A nanobody against a response regulator receiver domain

An arginine sits on a strand of this target, offering a binder a positive charge, a long side chain to lie against, and a backbone to pair with. The target is a response regulator receiver domain-containing protein from Oceanidesulfovibrio, and the binder is a nanobody. All structures and binding outcomes here come from computation, not measurement.

Target sequence: MNVKFLHDNPAALQQCRQQLEQLGISVRAYSSAVTGIFALAFEGPSVAAVVSHCPMPGMRGEELLRLCNHVAPGVPVILVADDHRMDLASQGDLSAAFAVIRGALTAESLAPLLMQVMTLRPRQHPDFLYVV

Starting nanobody: QVQLQESGGGLVQPGGSLRLSCAASGLEYEVGDMSWYRQAPGKERELVATTSPSGGSIQYADSVKGRFTISRDNAKNTVSLQMNSLKPEDTAVYYCNLEERIAGAIVEYWGQGTQVTVSS

Numbering runs sequentially along each chain, with no antibody scheme. That arginine is the target's R102. The binder's CDR3 runs along it, pairing backbones with target V100 and R102, and also reaches a helix bearing target E108, S109, P112 and L113. Each trial mutates the working design, meaning the best binder so far.

Is I106V predicted to gain affinity? No, affinity is about unchanged. In CDR3, valine keeps isoleucine's backbone hydrogen bond and packing with target R102, although binder Q1 loses touch with target F98. The extra carbon of isoleucine seems dispensable, and the starting design stays.

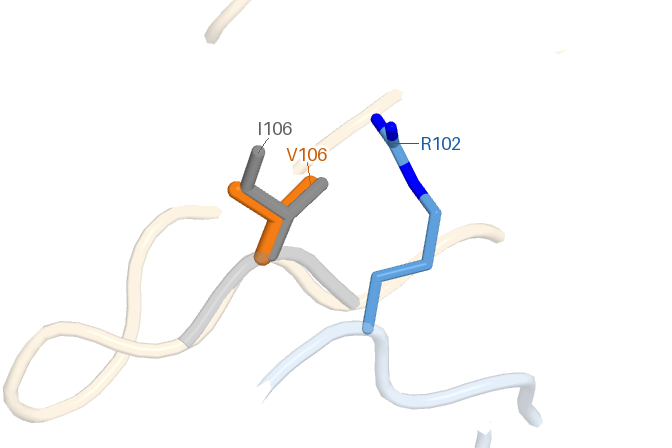
I106V beside target R102, with the old side chain gray, the new one orange and target residues blue. Each close-up shows one of several predicted models, with close polar atoms joined by dashes; some don't hold up in repeat predictions, and the text doesn't count them.

Does A103L+I106V hold the target more firmly in the model? No, less firmly, and no reliable pose emerges. Binder A103, in CDR3, had rested against target E108 and S109. Since I106V alone was neutral, suspicion falls on the leucine, which may be too large so near the helix.

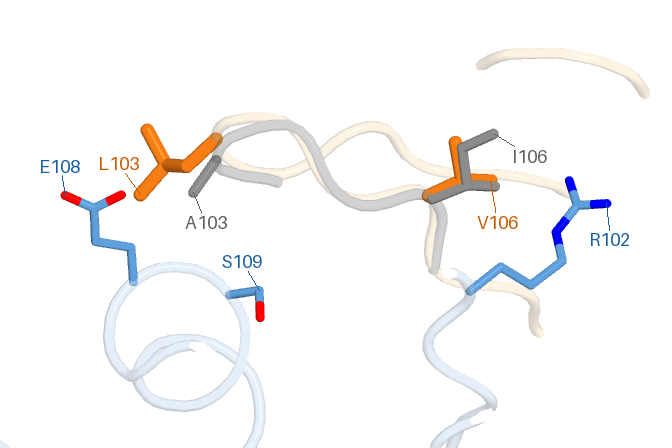
A103L+I106V with target R102, E108 and S109.

How does Y29F+I106K compare in predicted affinity? It outperforms the starting design. In CDR1, phenylalanine lies on target P112 as tyrosine did, and lysine keeps the backbone bond and packing with target R102. Binder I102 gains contact with target L113, while binder E99 loses its salt bridge to R102. These shifts do not clearly explain the gain, and neither mutation can take sole credit. Both enter the working design.

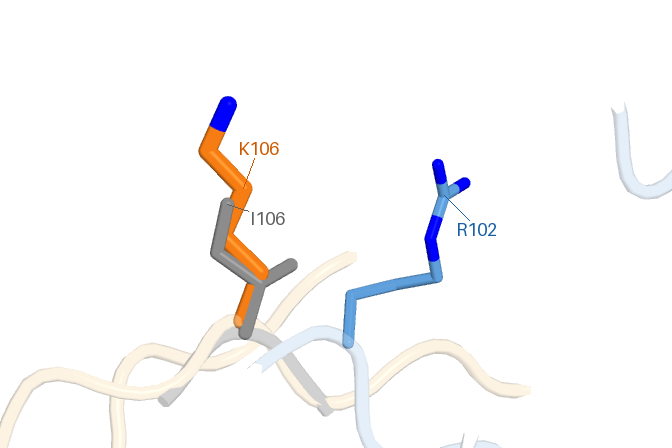
I106K beside target R102.

Imagine the working design with F29R+E108S: where would its computed affinity fall? Far lower, with no dependable pose. Arginine replaces the ring on target P112 with a flexible, charged chain. Serine is too short and uncharged to reproduce binder E108's salt bridge and packing with target R102. Either change could be responsible.

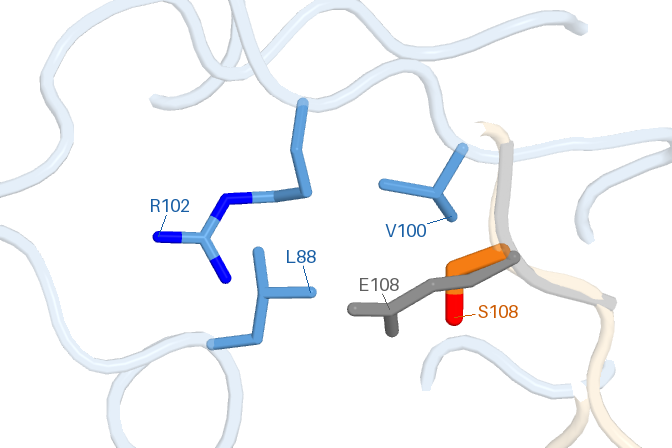
E108S with target L88, V100 and R102.

Can I102K+A105W be regarded as beneficial? No, it is predicted to be highly detrimental, and the binder finds no convincing placement. Binder I102 had packed on target S109, P112 and L113, a largely nonpolar patch that probably suits a charge poorly. Binder A105, also in CDR3, only grazed target I101, R102 and S109, but that need not mean there is room for tryptophan.

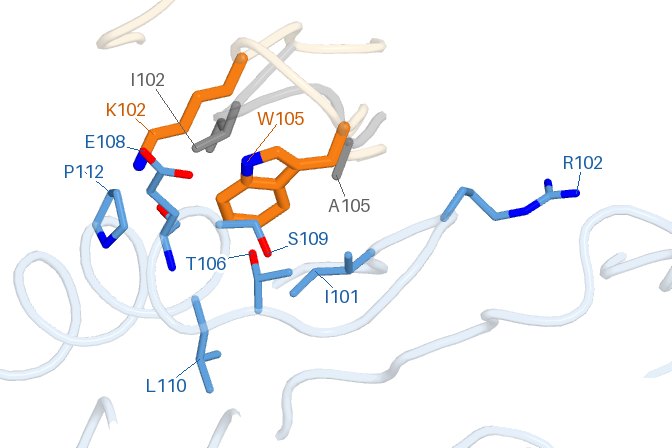
I102K+A105W laid onto the working design's pose, near target I101, R102, S109 and P112.

Which label fits E108N: beneficial, detrimental or neutral? Beneficial, by a large predicted margin. Asparagine keeps the backbone bond to target V100, trades the salt bridge with target R102 for a hydrogen bond, and adds packing on target L88. Binder E99 regains its salt bridge to R102, though binder K106 now lies close to that like charge. The shorter, neutral amide plausibly fits better between L88 and R102 while leaving the arginine available to E99. E108N joins the working design.

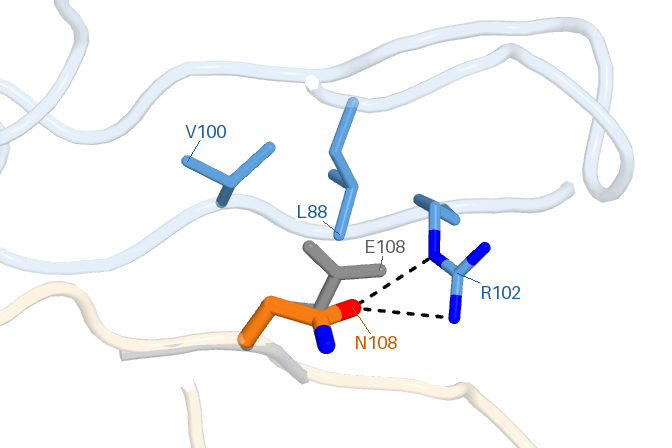
E108N with target L88, V100 and R102.

Is Y109W expected to raise affinity? No, it reduces it sharply. Binder Y109, in CDR3, lay against target A99 and L113, and tryptophan keeps both while adding target F98. The contacts do not explain the loss, a reminder that touching more residues need not mean fitting better.

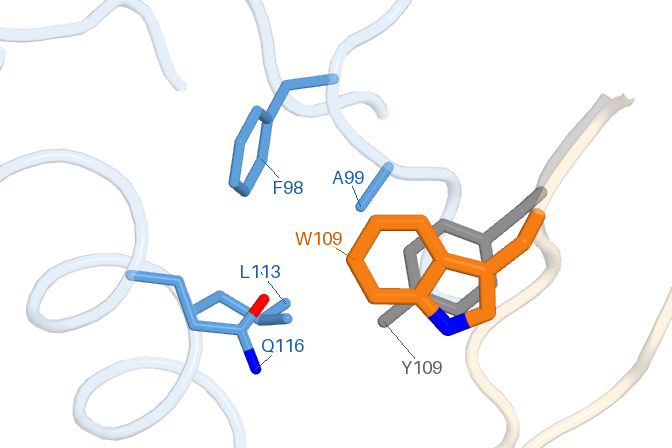
Y109W with target F98, A99, L113 and Q116.

Would V107A+N108D leave the target more firmly bound? No, far less firmly in the prediction, which yields no trustworthy pose. Binder V107 had packed between target I101 and L113, and alanine would fill less of that space. Aspartate also returns a negative charge to binder position 108, so this pair leaves the cause open.

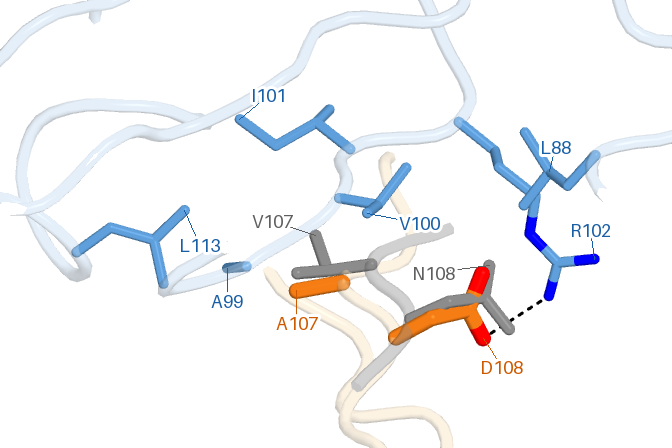
V107A+N108D with target L88, V100, I101, R102 and L113.

How does V107A alone compare with the working design? Its predicted affinity falls far short, again without a settled pose. Trimming this valine is enough to do the damage, with no help from aspartate. Its branched side chain probably anchors CDR3 between the target's strand at I101 and helix at L113.

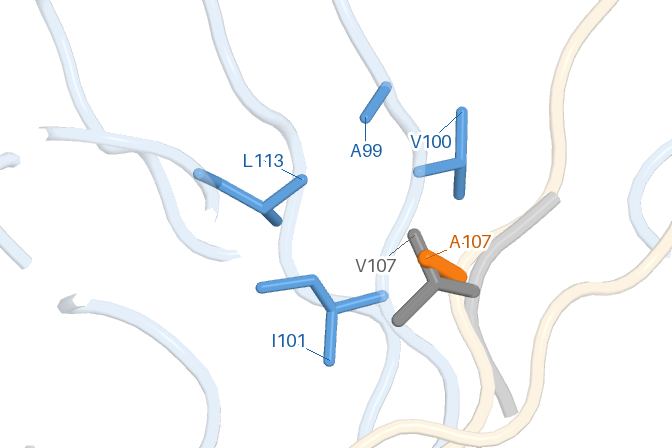
V107A with target A99, V100, I101 and L113.

Suppose the only difference is E28R+A105Y: what happens to modelled affinity? It is much lower, and the complex has no reliable arrangement. Binder E28, in CDR1, had only brushed target Q116, and binder A105 sat lightly by target I101, R102 and S109. A large ring at 105 may crowd the loop, but the charge reversal at 28 could also contribute.

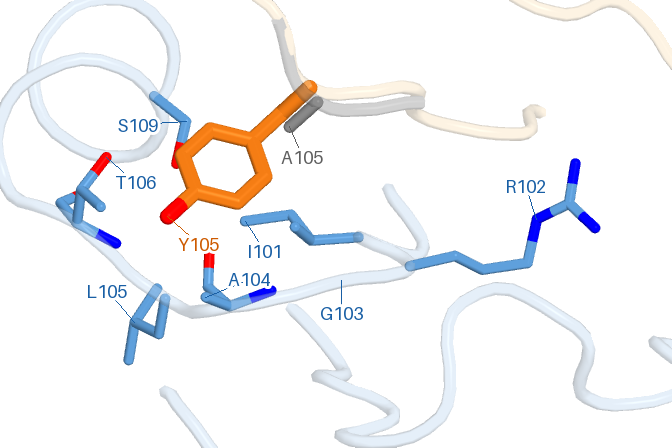
A105Y laid onto the working design's pose, near target I101, R102 and S109.

Does K106F help engage the target? No, it is predicted to be very harmful. The binder adopts a different pose, in which residue 106 bonds to the backbone of target V100 instead of R102. Isoleucine, valine and lysine have all held the original pairing, so a rigid ring may be what disturbs it. Removing a positive charge near R102 is not automatically useful.

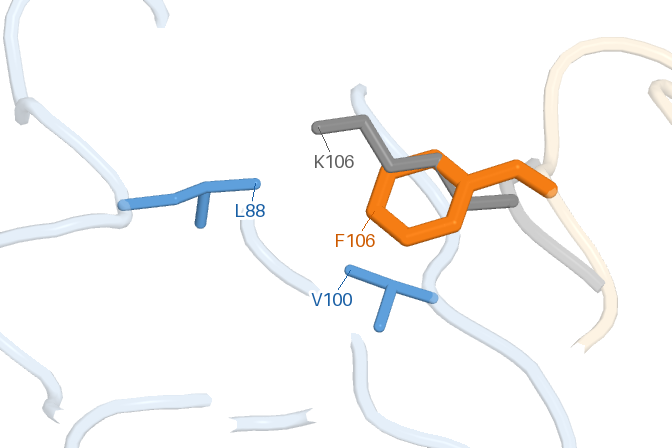
K106F with target L88 and V100, the old binder laid onto the new pose.

Would you call I102Y+N108D beneficial, detrimental or neutral? Strongly detrimental, according to the model. Tyrosine hydrogen-bonds to the backbone of target S109 and packs on S109 and P112, but lacks isoleucine's contact with target L113. Aspartate keeps the contacts with target L88 and V100 and forms a salt bridge with R102. The new polar bonds evidently do not rescue the pair, and the blame cannot be divided.

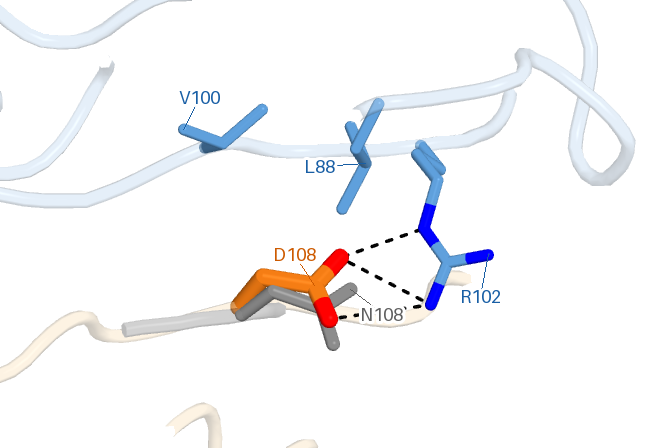
N108D with target L88, V100 and R102.

Is A105G+V107L a predicted gain in affinity? No, it is a steep loss, with no credible pose. Glycine removes the methyl group near target I101, R102 and S109 and may loosen the loop. Leucine is longer than valine and branches farther out, so it may fit badly between target I101 and L113. Neither effect is isolated.

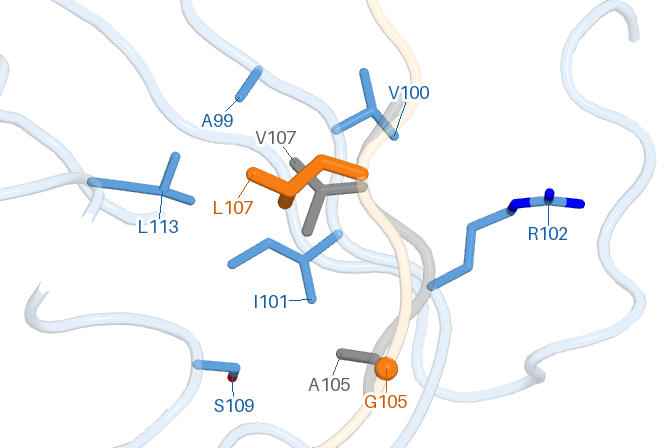
A105G+V107L laid onto the working design's pose, near target I101, R102, S109 and L113.

Does I102Y by itself make the modelled grip firmer? No, much weaker, and no pose can be trusted. Isoleucine had packed on target S109 and L113, and that helix face seems to prefer a compact aliphatic group to a broad ring. Tyrosine could thus account for the loss seen with I102Y+N108D, leaving aspartate's own effect unknown.

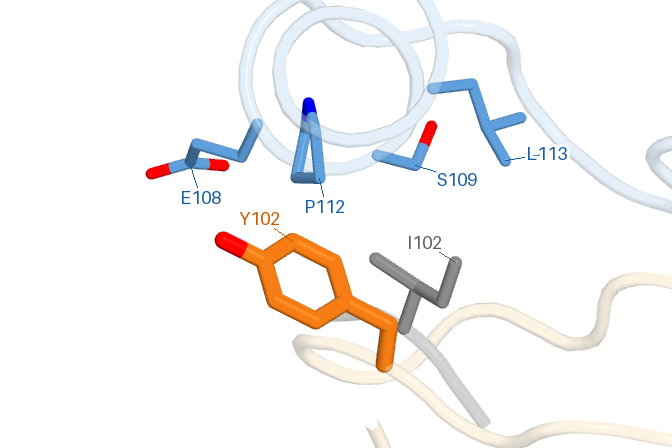
I102Y laid onto the working design's pose, near target E108, S109, P112 and L113.

How does E99Y+A103R measure up in computed affinity? It falls well short, without a well-defined pose. Tyrosine cannot make binder E99's salt bridge to target R102. Arginine might seem a partner for target E108, but it brings considerable bulk where alanine sat against that residue and S109. Either could explain the drop.

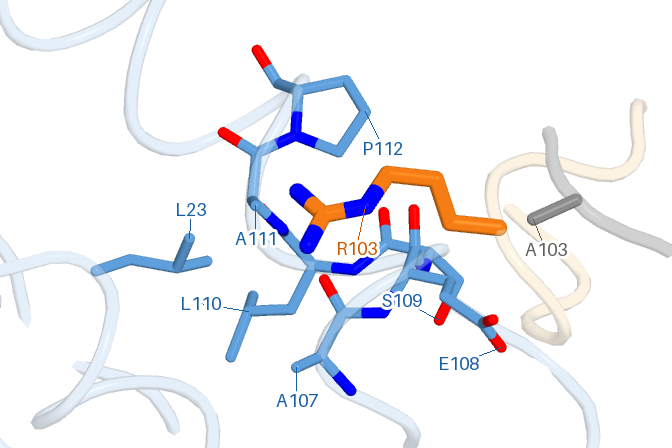
A103R laid onto the working design's pose, near target E108, S109 and P112.

Picture a version carrying A105V+K106I: how would its affinity compare? It is predicted to be far lower, and the placement is uncertain. Isoleucine at binder position 106 paired with target R102 in the starting design, which casts more suspicion on the branched valine near target I101 and S109. The background has since changed, however, so losing lysine may matter too.

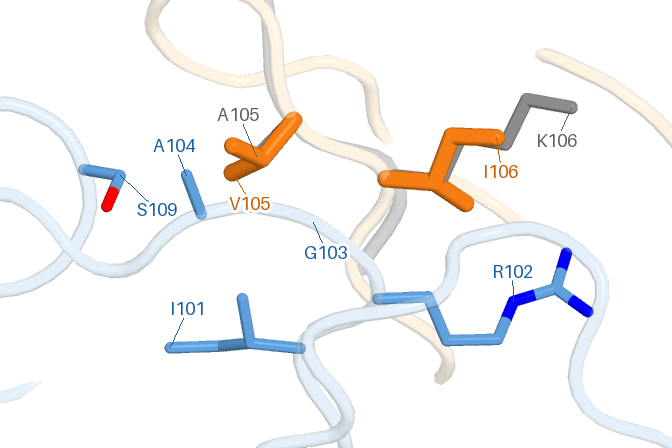
A105V+K106I with target I101, R102 and S109.

Can A103L+Y109D be counted as helpful? No, the model finds it severely detrimental and gives no firm pose. Leucine again adds bulk against target E108 and S109, while aspartate swaps the ring on target A99 and L113 for a small charged group. Both are plausible liabilities.

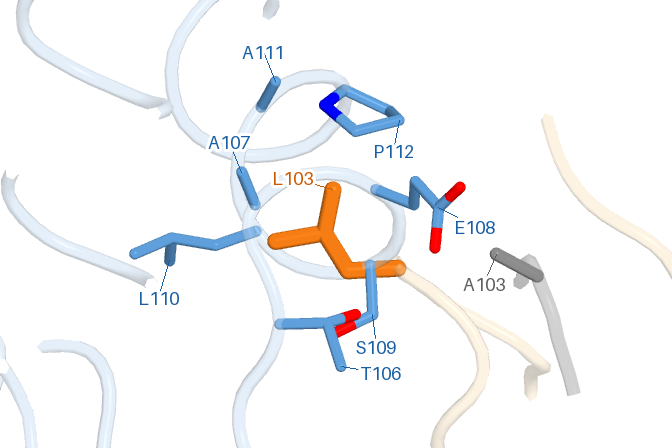
A103L laid onto the working design's pose, near target E108, S109 and P112.

The best design overall is therefore Y29F+I106K+E108N. It is predicted to bind far better than the start, with an interface modelled at moderate confidence.

Final nanobody: QVQLQESGGGLVQPGGSLRLSCAASGLEFEVGDMSWYRQAPGKERELVATTSPSGGSIQYADSVKGRFTISRDNAKNTVSLQMNSLKPEDTAVYYCNLEERIAGAKVNYWGQGTQVTVSS

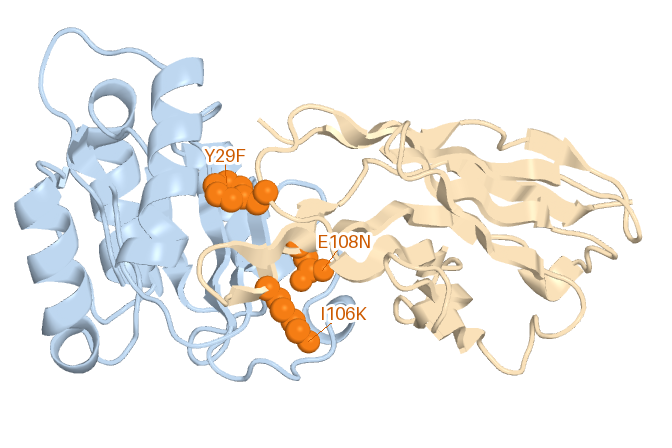
The whole final complex, target pale blue and binder pale orange, with the Y29F, I106K and E108N side chains as orange spheres.

What, then, does this target want? The predictions favor a CDR3 that pairs with the target's strand, through binder residues 106 and 108 to target R102 and V100. At binder 108 they favor asparagine, which touches target L88 and hydrogen-bonds to R102, with binder E99 supplying the opposite charge. Binder 106 accommodates lysine or, in the starting background, a branched aliphatic residue.

The nonpolar contacts appear to need close matching of size: binder V107 between target I101 and L113, I102 on target S109 and L113, and Y109 on target A99 and L113, with F29 on target P112. Around them, framework residues go untested: binder Q1 rests on target F98 and L120, W110 on target L88, L94 and S95, and E44 and R45 form salt bridges with target R60 and D93 respectively.

The predictions argue against shrinking binder V107, placing an aromatic ring at 102 or 106, or enlarging Y109 to tryptophan. They also favor keeping alanine at 103 and 105, though those positions were changed only in pairs. Above all, an added contact or salt bridge is no guarantee of better predicted binding here.